Q: The target is a CARD domain-containing protein from Eutheria: TDKVLLEKRKLFIQAVNEGTINGLLDELLERKVLSREEMQIIIHQNPTDMKKARALIDSVVPKGHRACQICISYICDADAFLAEKIGLS

The starting binder is a nanobody, numbered sequentially: EVQLVESGGGVVQPGGSLRLSCAASGFTFSLANLYWYRQAAGIERELIASINTRGVPQYVDSVKGRFTISRDNSENTMYLQMNSLRAEDTGLYYCASIPLDEDGDLLGGKYWGQGTLVTVSS

Computed backbone of the complex, before any changes:
């Protein structure tokens, strides 16, 4: 699953919208994949949605299989059309 | 063994309505994300509607306001209510499922029904 998410990195960054980014950040904080500090860095040091998406996925991928699975499951659950577009579903 | 069986397709005039059903077995229905796809002749299958485990629907723009996806977890059945049908809605309609585990994580692959034909003609 970490390899799957890494393979879809470019497509994710290009296709994700602000709503899904915000929902992902909230889910990943709740599931303790991201610390509050990491979330603040992603939000405040990345001025565009594409930069936020890049920072988000680059924070998650190195955290291993479970973290990536949580990310993928959220995308499939909350943004079925994104999941379809980038080949996660 | 996972099975998805669509029904309710048929021939209808423009402006008419149809209700499609997808009866599911072989997985925990309440723990699956569910989908309707449509395939017109000569075109790749497209996702038109989804409904997650919490019952939250999503739609492609072309069907918003006309189609309603729903699920009945007690009957292991998903539905697509199609109103105000148009000629461009003609195609083969497939249900699909992605089962999840109790933690909300992907359990396995994606499963497909055989399709049910909808023809909208005047």
């Amino acid at each position: 699953t970490d390899k799957v998410l890494l393979e879809k990195r470019k497509l994710f960054i290009q296709a994700v919208n602000e709503g899904t980014i915000n929902g992902l950040l909230d889910e990943l904080l709740e599931r303790k994949v991201l610390s509050r500090e990491e979330m603040q860095i992603i939000i405040h040091q990345n001025p565009t949605d594409m930069k936020k998406a890049r920072a988000l996925i680059d924070s998650v991928v190195p955290k291993g299989h479970r973290a990536c699975q949580i990310c993928i499951s959220y995308i499939c659950d909350a943004d079925a059309f994104l999941a379809e577009k980038i080949g996660l579903s | 063994e996972v099975q998805l069986v669509e029904s309710g397709g048929g021939v209808v005039q423009p402006g008419g309505s149809l209700r499609l059903s997808c009866a599911a077995s072989g997985f925990t229905f309440s723990l699956a994300n569910l989908y309707w796809y449509r395939q017109a002749a000569g075109i790749e299958r497209e996702l038109i509607a989804s409904i997650n485990t919490r019952g939250v629907p999503q739609y492609v723009d072309s069907v918003k306001g006309r189609f309603t996806i729903s699920r009945d977890n007690s009957e292991n059945t998903m539905y697509l209510q199609m109103n105000s049908l148009r000629a461009e809605d003609t195609g083969l309609y497939y249900c699909a499922s992605i089962p999840l585990d109790e933690d909300g994580d992907l359990l396995g692959g994606k499963y497909w029904g055989q399709g049910t034909l909808v023809t909208v003609s005047s």

A: All structures and binding effects discussed here are computed predictions, not measurements.

Q: The first mutant changes binder Gln58 to Leu and Gly104 to Thr. Gln58, in CDR2, hydrogen-bonds to the backbone of target Ala78 and Ala80, while Gly104, in CDR3, grazes target Ser73. Should it bind worse than the start?

A: Yes, far worse by prediction, so the start stays. No reliable pose emerges. Leucine cannot make those hydrogen bonds, but either mutation could be responsible.

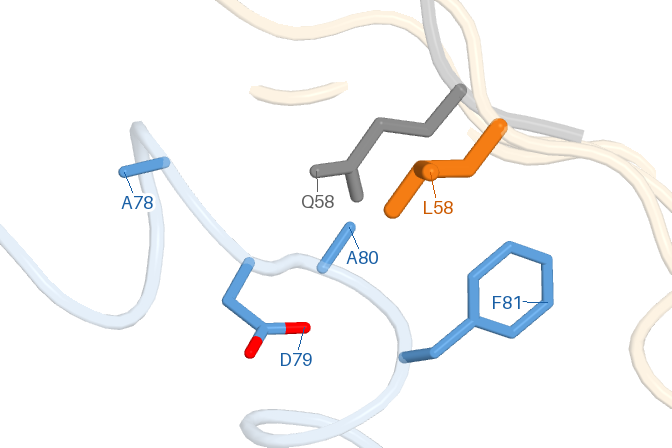
Gln58 to Leu near target Ala78 to Phe81, with the old side chain gray, the new one orange and target residues blue. The close-ups each come from a single predicted structure, whose polar contacts are dashed; the text follows the consensus of the predictions, so the two can differ.

Q: In CDR2, Ser50 grazes target Ala80, and Asn52 hydrogen-bonds to the backbone of target Asp77. Does Ser50 to Phe with Asn52 to Ala weaken or strengthen association?

A: It greatly weakens predicted association, leaving the binder's placement uncertain. Crowding by the ring or loss of the hydrogen bond could explain it.

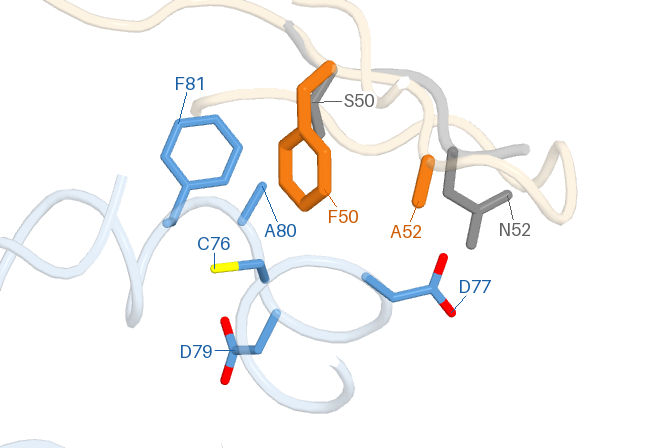
Ser50 to Phe and Asn52 to Ala, overlaid on the earlier pose near target Asp77 and Ala80.

Q: Asp105, in CDR3, forms a salt bridge with target Arg66 and rests against target Gln69. Should I prioritize Asp105 to Thr?

A: Yes, predicted binding rises sharply, making this the best design so far. Thr105 keeps the Gln69 contact without the salt bridge, and binder Leu106 gains a backbone hydrogen bond to target Gln69. An uncharged residue may let the loop settle better.

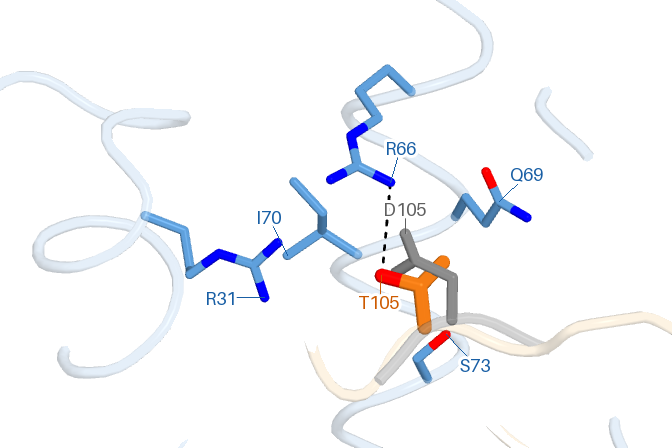
Asp105 to Thr near target Arg66, Gln69 and Ile70.

Q: Asn33, in CDR1, hardly reaches target Cys76 and Asp77. Does Asn33 to Leu improve binding, or is it a liability?

A: It improves predicted binding greatly and is carried forward. Leu33 sits against both residues, probably filling a loosely packed spot with nonpolar surface.

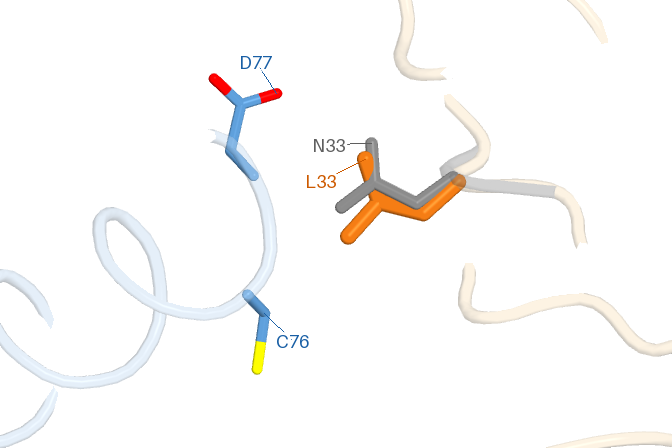
Asn33 to Leu beside target Cys76 and Asp77.

Q: Take that Leu33 back to Asn, and add Gly109 to Pro at a CDR3 position with no lasting target contact. Is the binder worse?

A: Yes, it is expected to bind far worse. Asn33 makes only faint contact and Pro109 none that lasts, while binder Thr105 and Leu106 lose hydrogen bonds to target Arg66 and Gln69, respectively. Undoing the leucine packing probably hurts, and proline may contribute.

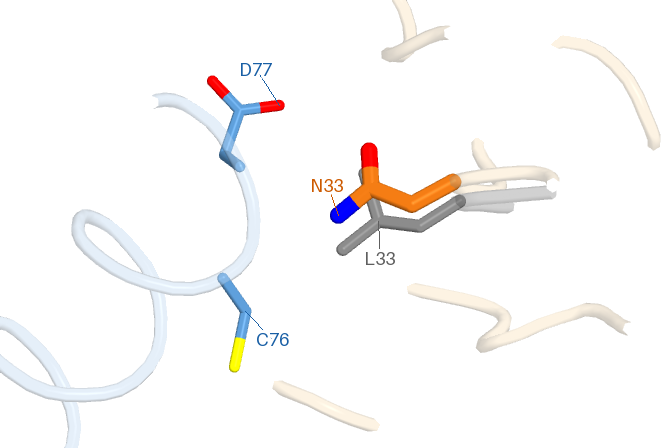
Leu33 to Asn beside target Cys76 and Asp77.

Q: Binder Thr53, in CDR2, brushes target Asp77, and binder Thr105 hydrogen-bonds to target Arg66. How would you categorise Thr53 to Asn with Thr105 to Tyr?

A: Affinity-reducing, by prediction. Asn53 remains marginal, while Tyr105 hydrogen-bonds to target Arg31 and lies against Arg66, Gln69 and Ile70. These added contacts do not explain the decline.

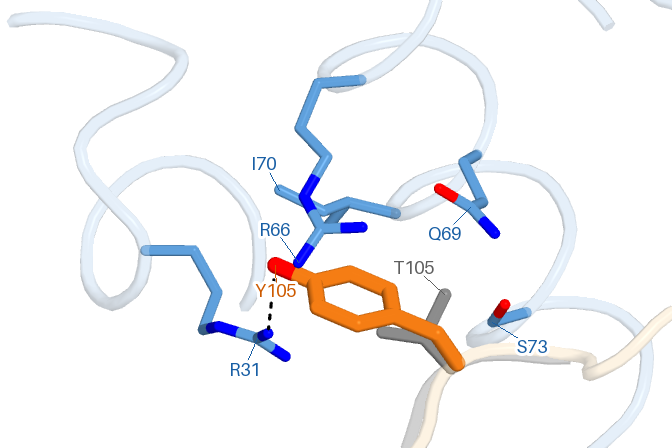
Thr105 to Tyr among target Arg31, Arg66, Gln69 and Ile70.

Q: In CDR3, Leu100 has no stable target contact, and Thr105 touches target Gln69 as well as Arg66. Should Leu100 to Thr with Thr105 to Leu bind worse?

A: No, it is predicted to bind better, and both mutations join the best design so far. Leu105 gives up the Arg66 hydrogen bond but meets target Ile70 alongside Gln69, while Thr100 stays uninvolved. Hydrophobic contact with Ile70 is a plausible cause, though neither mutation is tested alone.

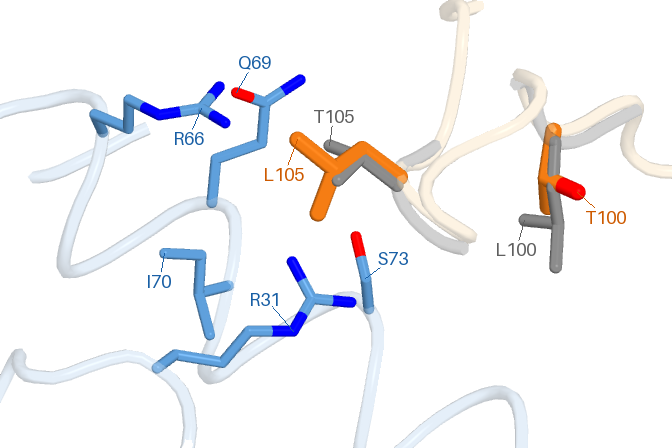
Thr105 to Leu and Leu100 to Thr, with target Arg66, Gln69 and Ile70.

Q: Tyr59, in CDR2, just grazes target Phe81. Does Tyr59 to Trp weaken or strengthen association?

A: Neither, in the predictions, so Tyr59 stays. The larger ring also only grazes Phe81, apparently adding no useful surface.

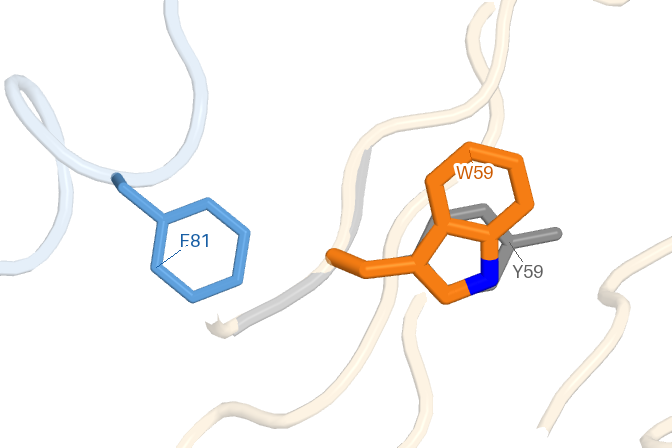
Tyr59 to Trp near target Phe81.

Q: Arg54, in CDR2, makes a salt bridge with target Asp77. Should I prioritize Arg54 to Gly?

A: There is no particular reason to, as predicted binding is about unchanged. Gly54 loses the contact, suggesting that the bridge contributes little overall.

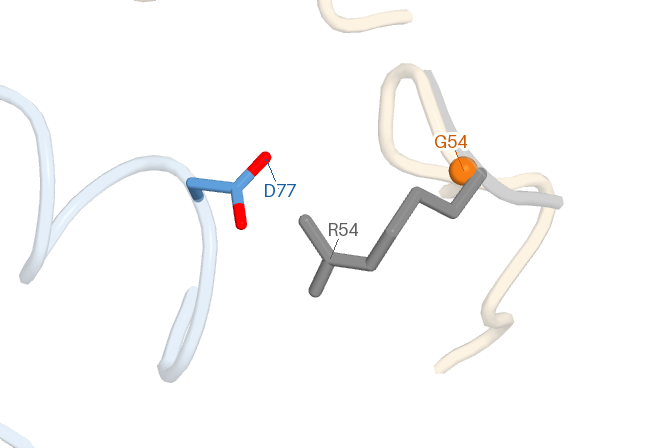
Arg54 to Gly near target Asp77.

Q: The binder still has Arg54 paired with target Asp77, then. Is Arg54 to Lys an improvement or a liability?

A: Neither; it is computed to be neutral and is not kept. Lys54 preserves the salt bridge, as its positive charge allows.

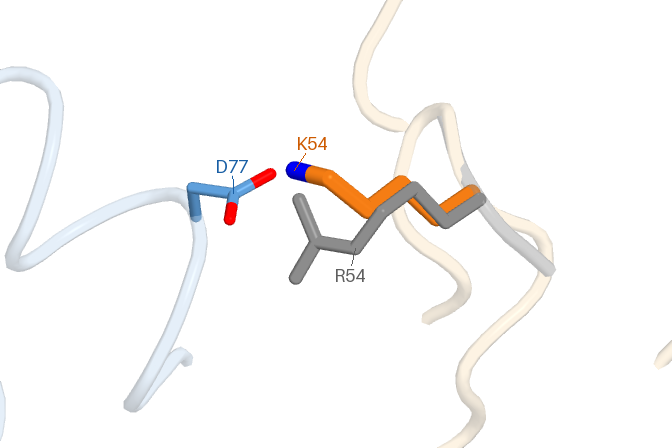
Arg54 to Lys near target Asp77.

Q: Leu106, in CDR3, makes backbone hydrogen bonds to target Gln69 and Ser73 and nestles against Ser73 and Cys76. Is the binder worse after Leu106 to Ser plus Tyr59 to Phe, at the edge of target Phe81?

A: Yes, modelled binding is worse. Phe59 remains peripheral and Ser106 only brushes target Ser73, although binder Asp103 gains a salt bridge with target Arg66. Leucine's bulk may be what holds this backbone in place, but the mutations are not separated.

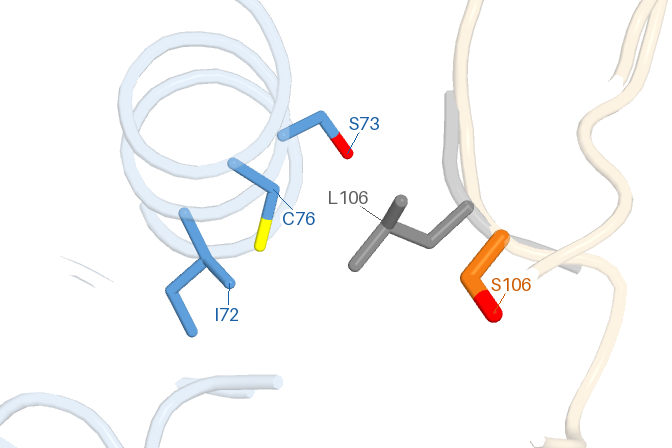
Leu106 to Ser near target Ile72, Ser73 and Cys76.

Q: Binder Arg54 pairs with target Asp77, and the backbone of Asp103, in CDR3, hydrogen-bonds to target Arg31. How would you categorise Arg54 to Asn with Asp103 to Gln?

A: Affinity-neutral in the predictions, so neither is kept. Asn54 loses the seemingly dispensable bridge, and Gln103 retains the backbone bond, which presumably needs no particular side chain.

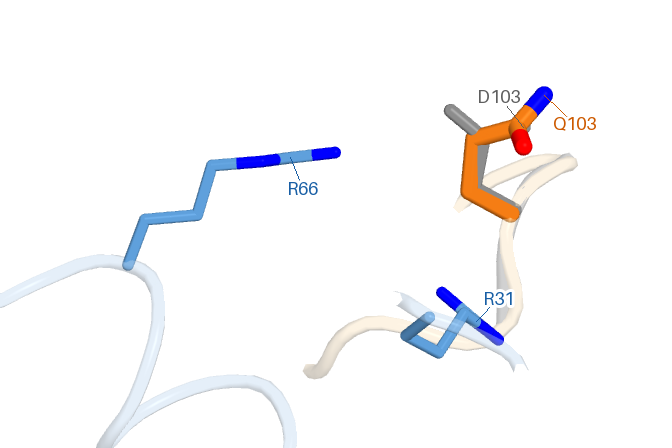
Asp103 to Gln near target Arg31 and Arg66.

Q: Binder Ser50 skims target Ala80, and binder Asn52 bonds to the backbone of target Asp77. Should Ser50 to Arg with Asn52 to Val bind worse than the best design so far?

A: Yes, the prediction is far worse. Arg50 hydrogen-bonds to the backbone of target Asp77 and Ala78, and other polar contacts appear. However, Val52 touches Asp77 without a hydrogen bond, and binder Ile98 leaves target Ser89. The new bonds may not repay the loss of asparagine or the cost of accommodating arginine.

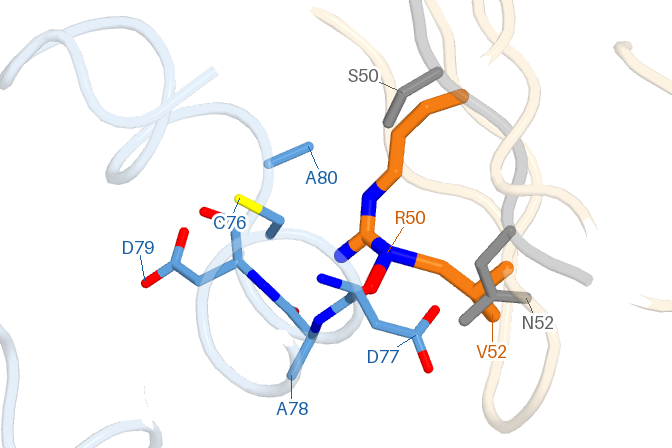
Ser50 to Arg and Asn52 to Val near target Asp77, Ala78 and Ala80.

Q: With binder Asn52 bonded to target Asp77 and binder Leu105 against target Gln69 and Ile70, does Asn52 to Thr plus Leu105 to Phe weaken or strengthen association?

A: It weakens predicted association greatly. Thr52 touches Asp77 but lacks the hydrogen bond. Phe105 adds contact with target Arg66, yet binder Leu106 loses both backbone hydrogen bonds. The ring may displace the loop, so both mutations could contribute.

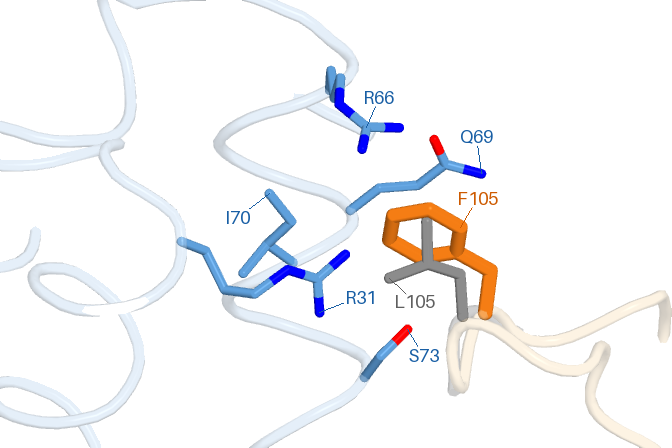
Leu105 to Phe among target Arg66, Gln69 and Ile70.

Q: Binder Leu106 lies against target Ser73 and Cys76. Should I prioritize Leu106 to Phe?

A: No, deprioritize it; predicted binding falls. Phe106 keeps the backbone bonds and the Cys76 contact, but its packing shifts from target Ser73 to Ile72. A flat ring probably fits less well than branched leucine.

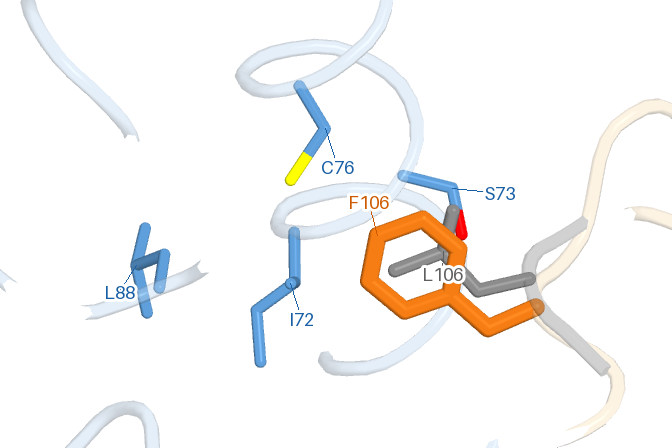
Leu106 to Phe near target Ile72, Ser73 and Cys76.

Q: Binder Tyr59 has only glancing contact with target Phe81. Does Tyr59 to Pro improve binding, or is it a liability?

A: It is a predicted liability. The contact stays just as faint, so it offers no explanation. Proline may distort the backbone next to binder Gln58.

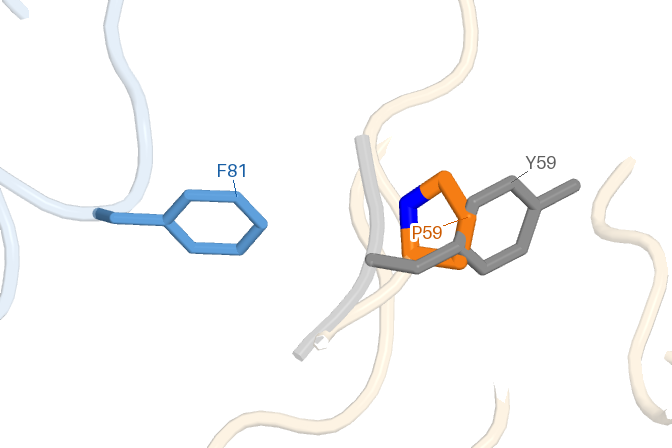
Tyr59 to Pro near target Phe81.

Q: Binder Asn52 hydrogen-bonds to the backbone of target Asp77. Is the binder worse after Asn52 to Asp alone?

A: Yes, it is expected to bind worse. Asp52 loses that bond and puts a negative charge beside Asp77, where repulsion is likely.

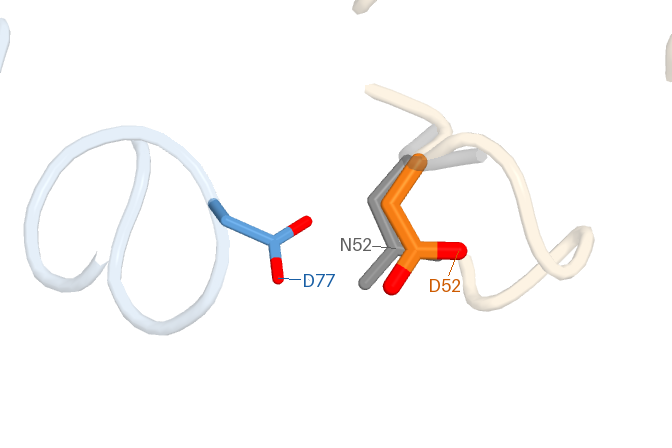
Asn52 to Asp beside target Asp77.

Q: Binder Gln58 bonds to the backbone of target Ala78 and Ala80, and binder Leu105 touches target Gln69 and Ile70. How would you categorise Gln58 to Met with Leu105 to Arg?

A: Affinity-reducing, as modelled. Met58 lies along target Asp79, Ala80 and Phe81 without hydrogen bonds, and Arg105 loses Ile70. Binder Asp103 and Leu106 lose their backbone bonds, though Gly104 gains one to target Ser73. Losses at either site could account for the drop.

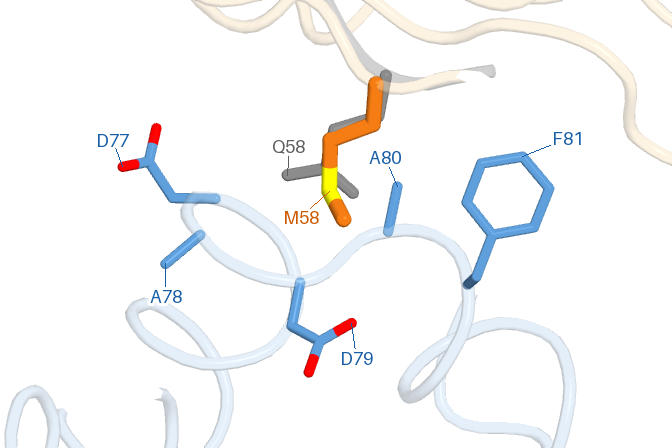
Gln58 to Met near target Ala78, Asp79, Ala80 and Phe81.

Q: Which design ranks best overall?

A: The one carrying Asn33 to Leu, Leu100 to Thr and Asp105 to Leu. It is predicted to bind far better than the start, with a confidently modelled interface: EVQLVESGGGVVQPGGSLRLSCAASGFTFSLALLYWYRQAAGIERELIASINTRGVPQYVDSVKGRFTISRDNSENTMYLQMNSLRAEDTGLYYCASIPTDEDGLLLGGKYWGQGTLVTVSS

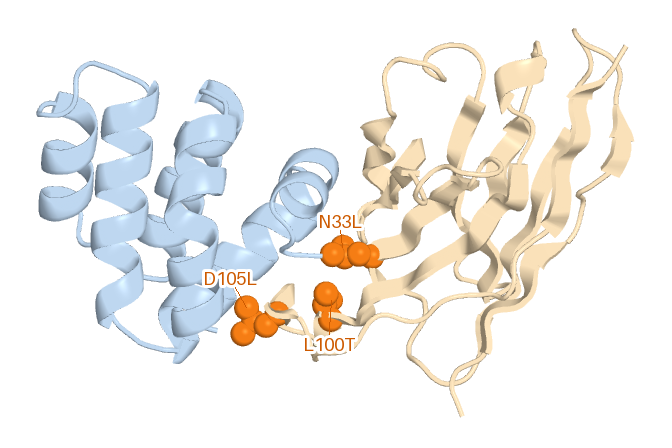
The whole complex, with the target pale blue, the binder pale orange and side chains that differ from the start as orange spheres.

Q: What does this target want from a binder?

A: The predictions favor medium-sized nonpolar side chains along its helical surface: binder Leu33 against target Cys76 and Asp77, Leu105 against target Gln69 and Ile70, and Leu106 against target Ser73 and Cys76, with its backbone hydrogen bonds intact. They also favor amides that bond to the target's backbone, at binder Asn52 and probably Gln58, which is only changed alongside other mutations.

Binder Tyr37, Leu47, Val60, Ile98 and Lys110 cover the target's Ala80, Phe81, Glu84 and Ser89, but their preferences are untested. Binder positions 54 and 103 tolerate the replacements tried, and salt bridges from 54 and 105 appear dispensable.

The predictions argue against a negative charge at binder position 52, proline at 59 and phenylalanine at 106. Less certainly, because the evidence comes from paired mutations, they disfavor bulky residues at 50, aromatic rings or arginine at 105, and serine at 106.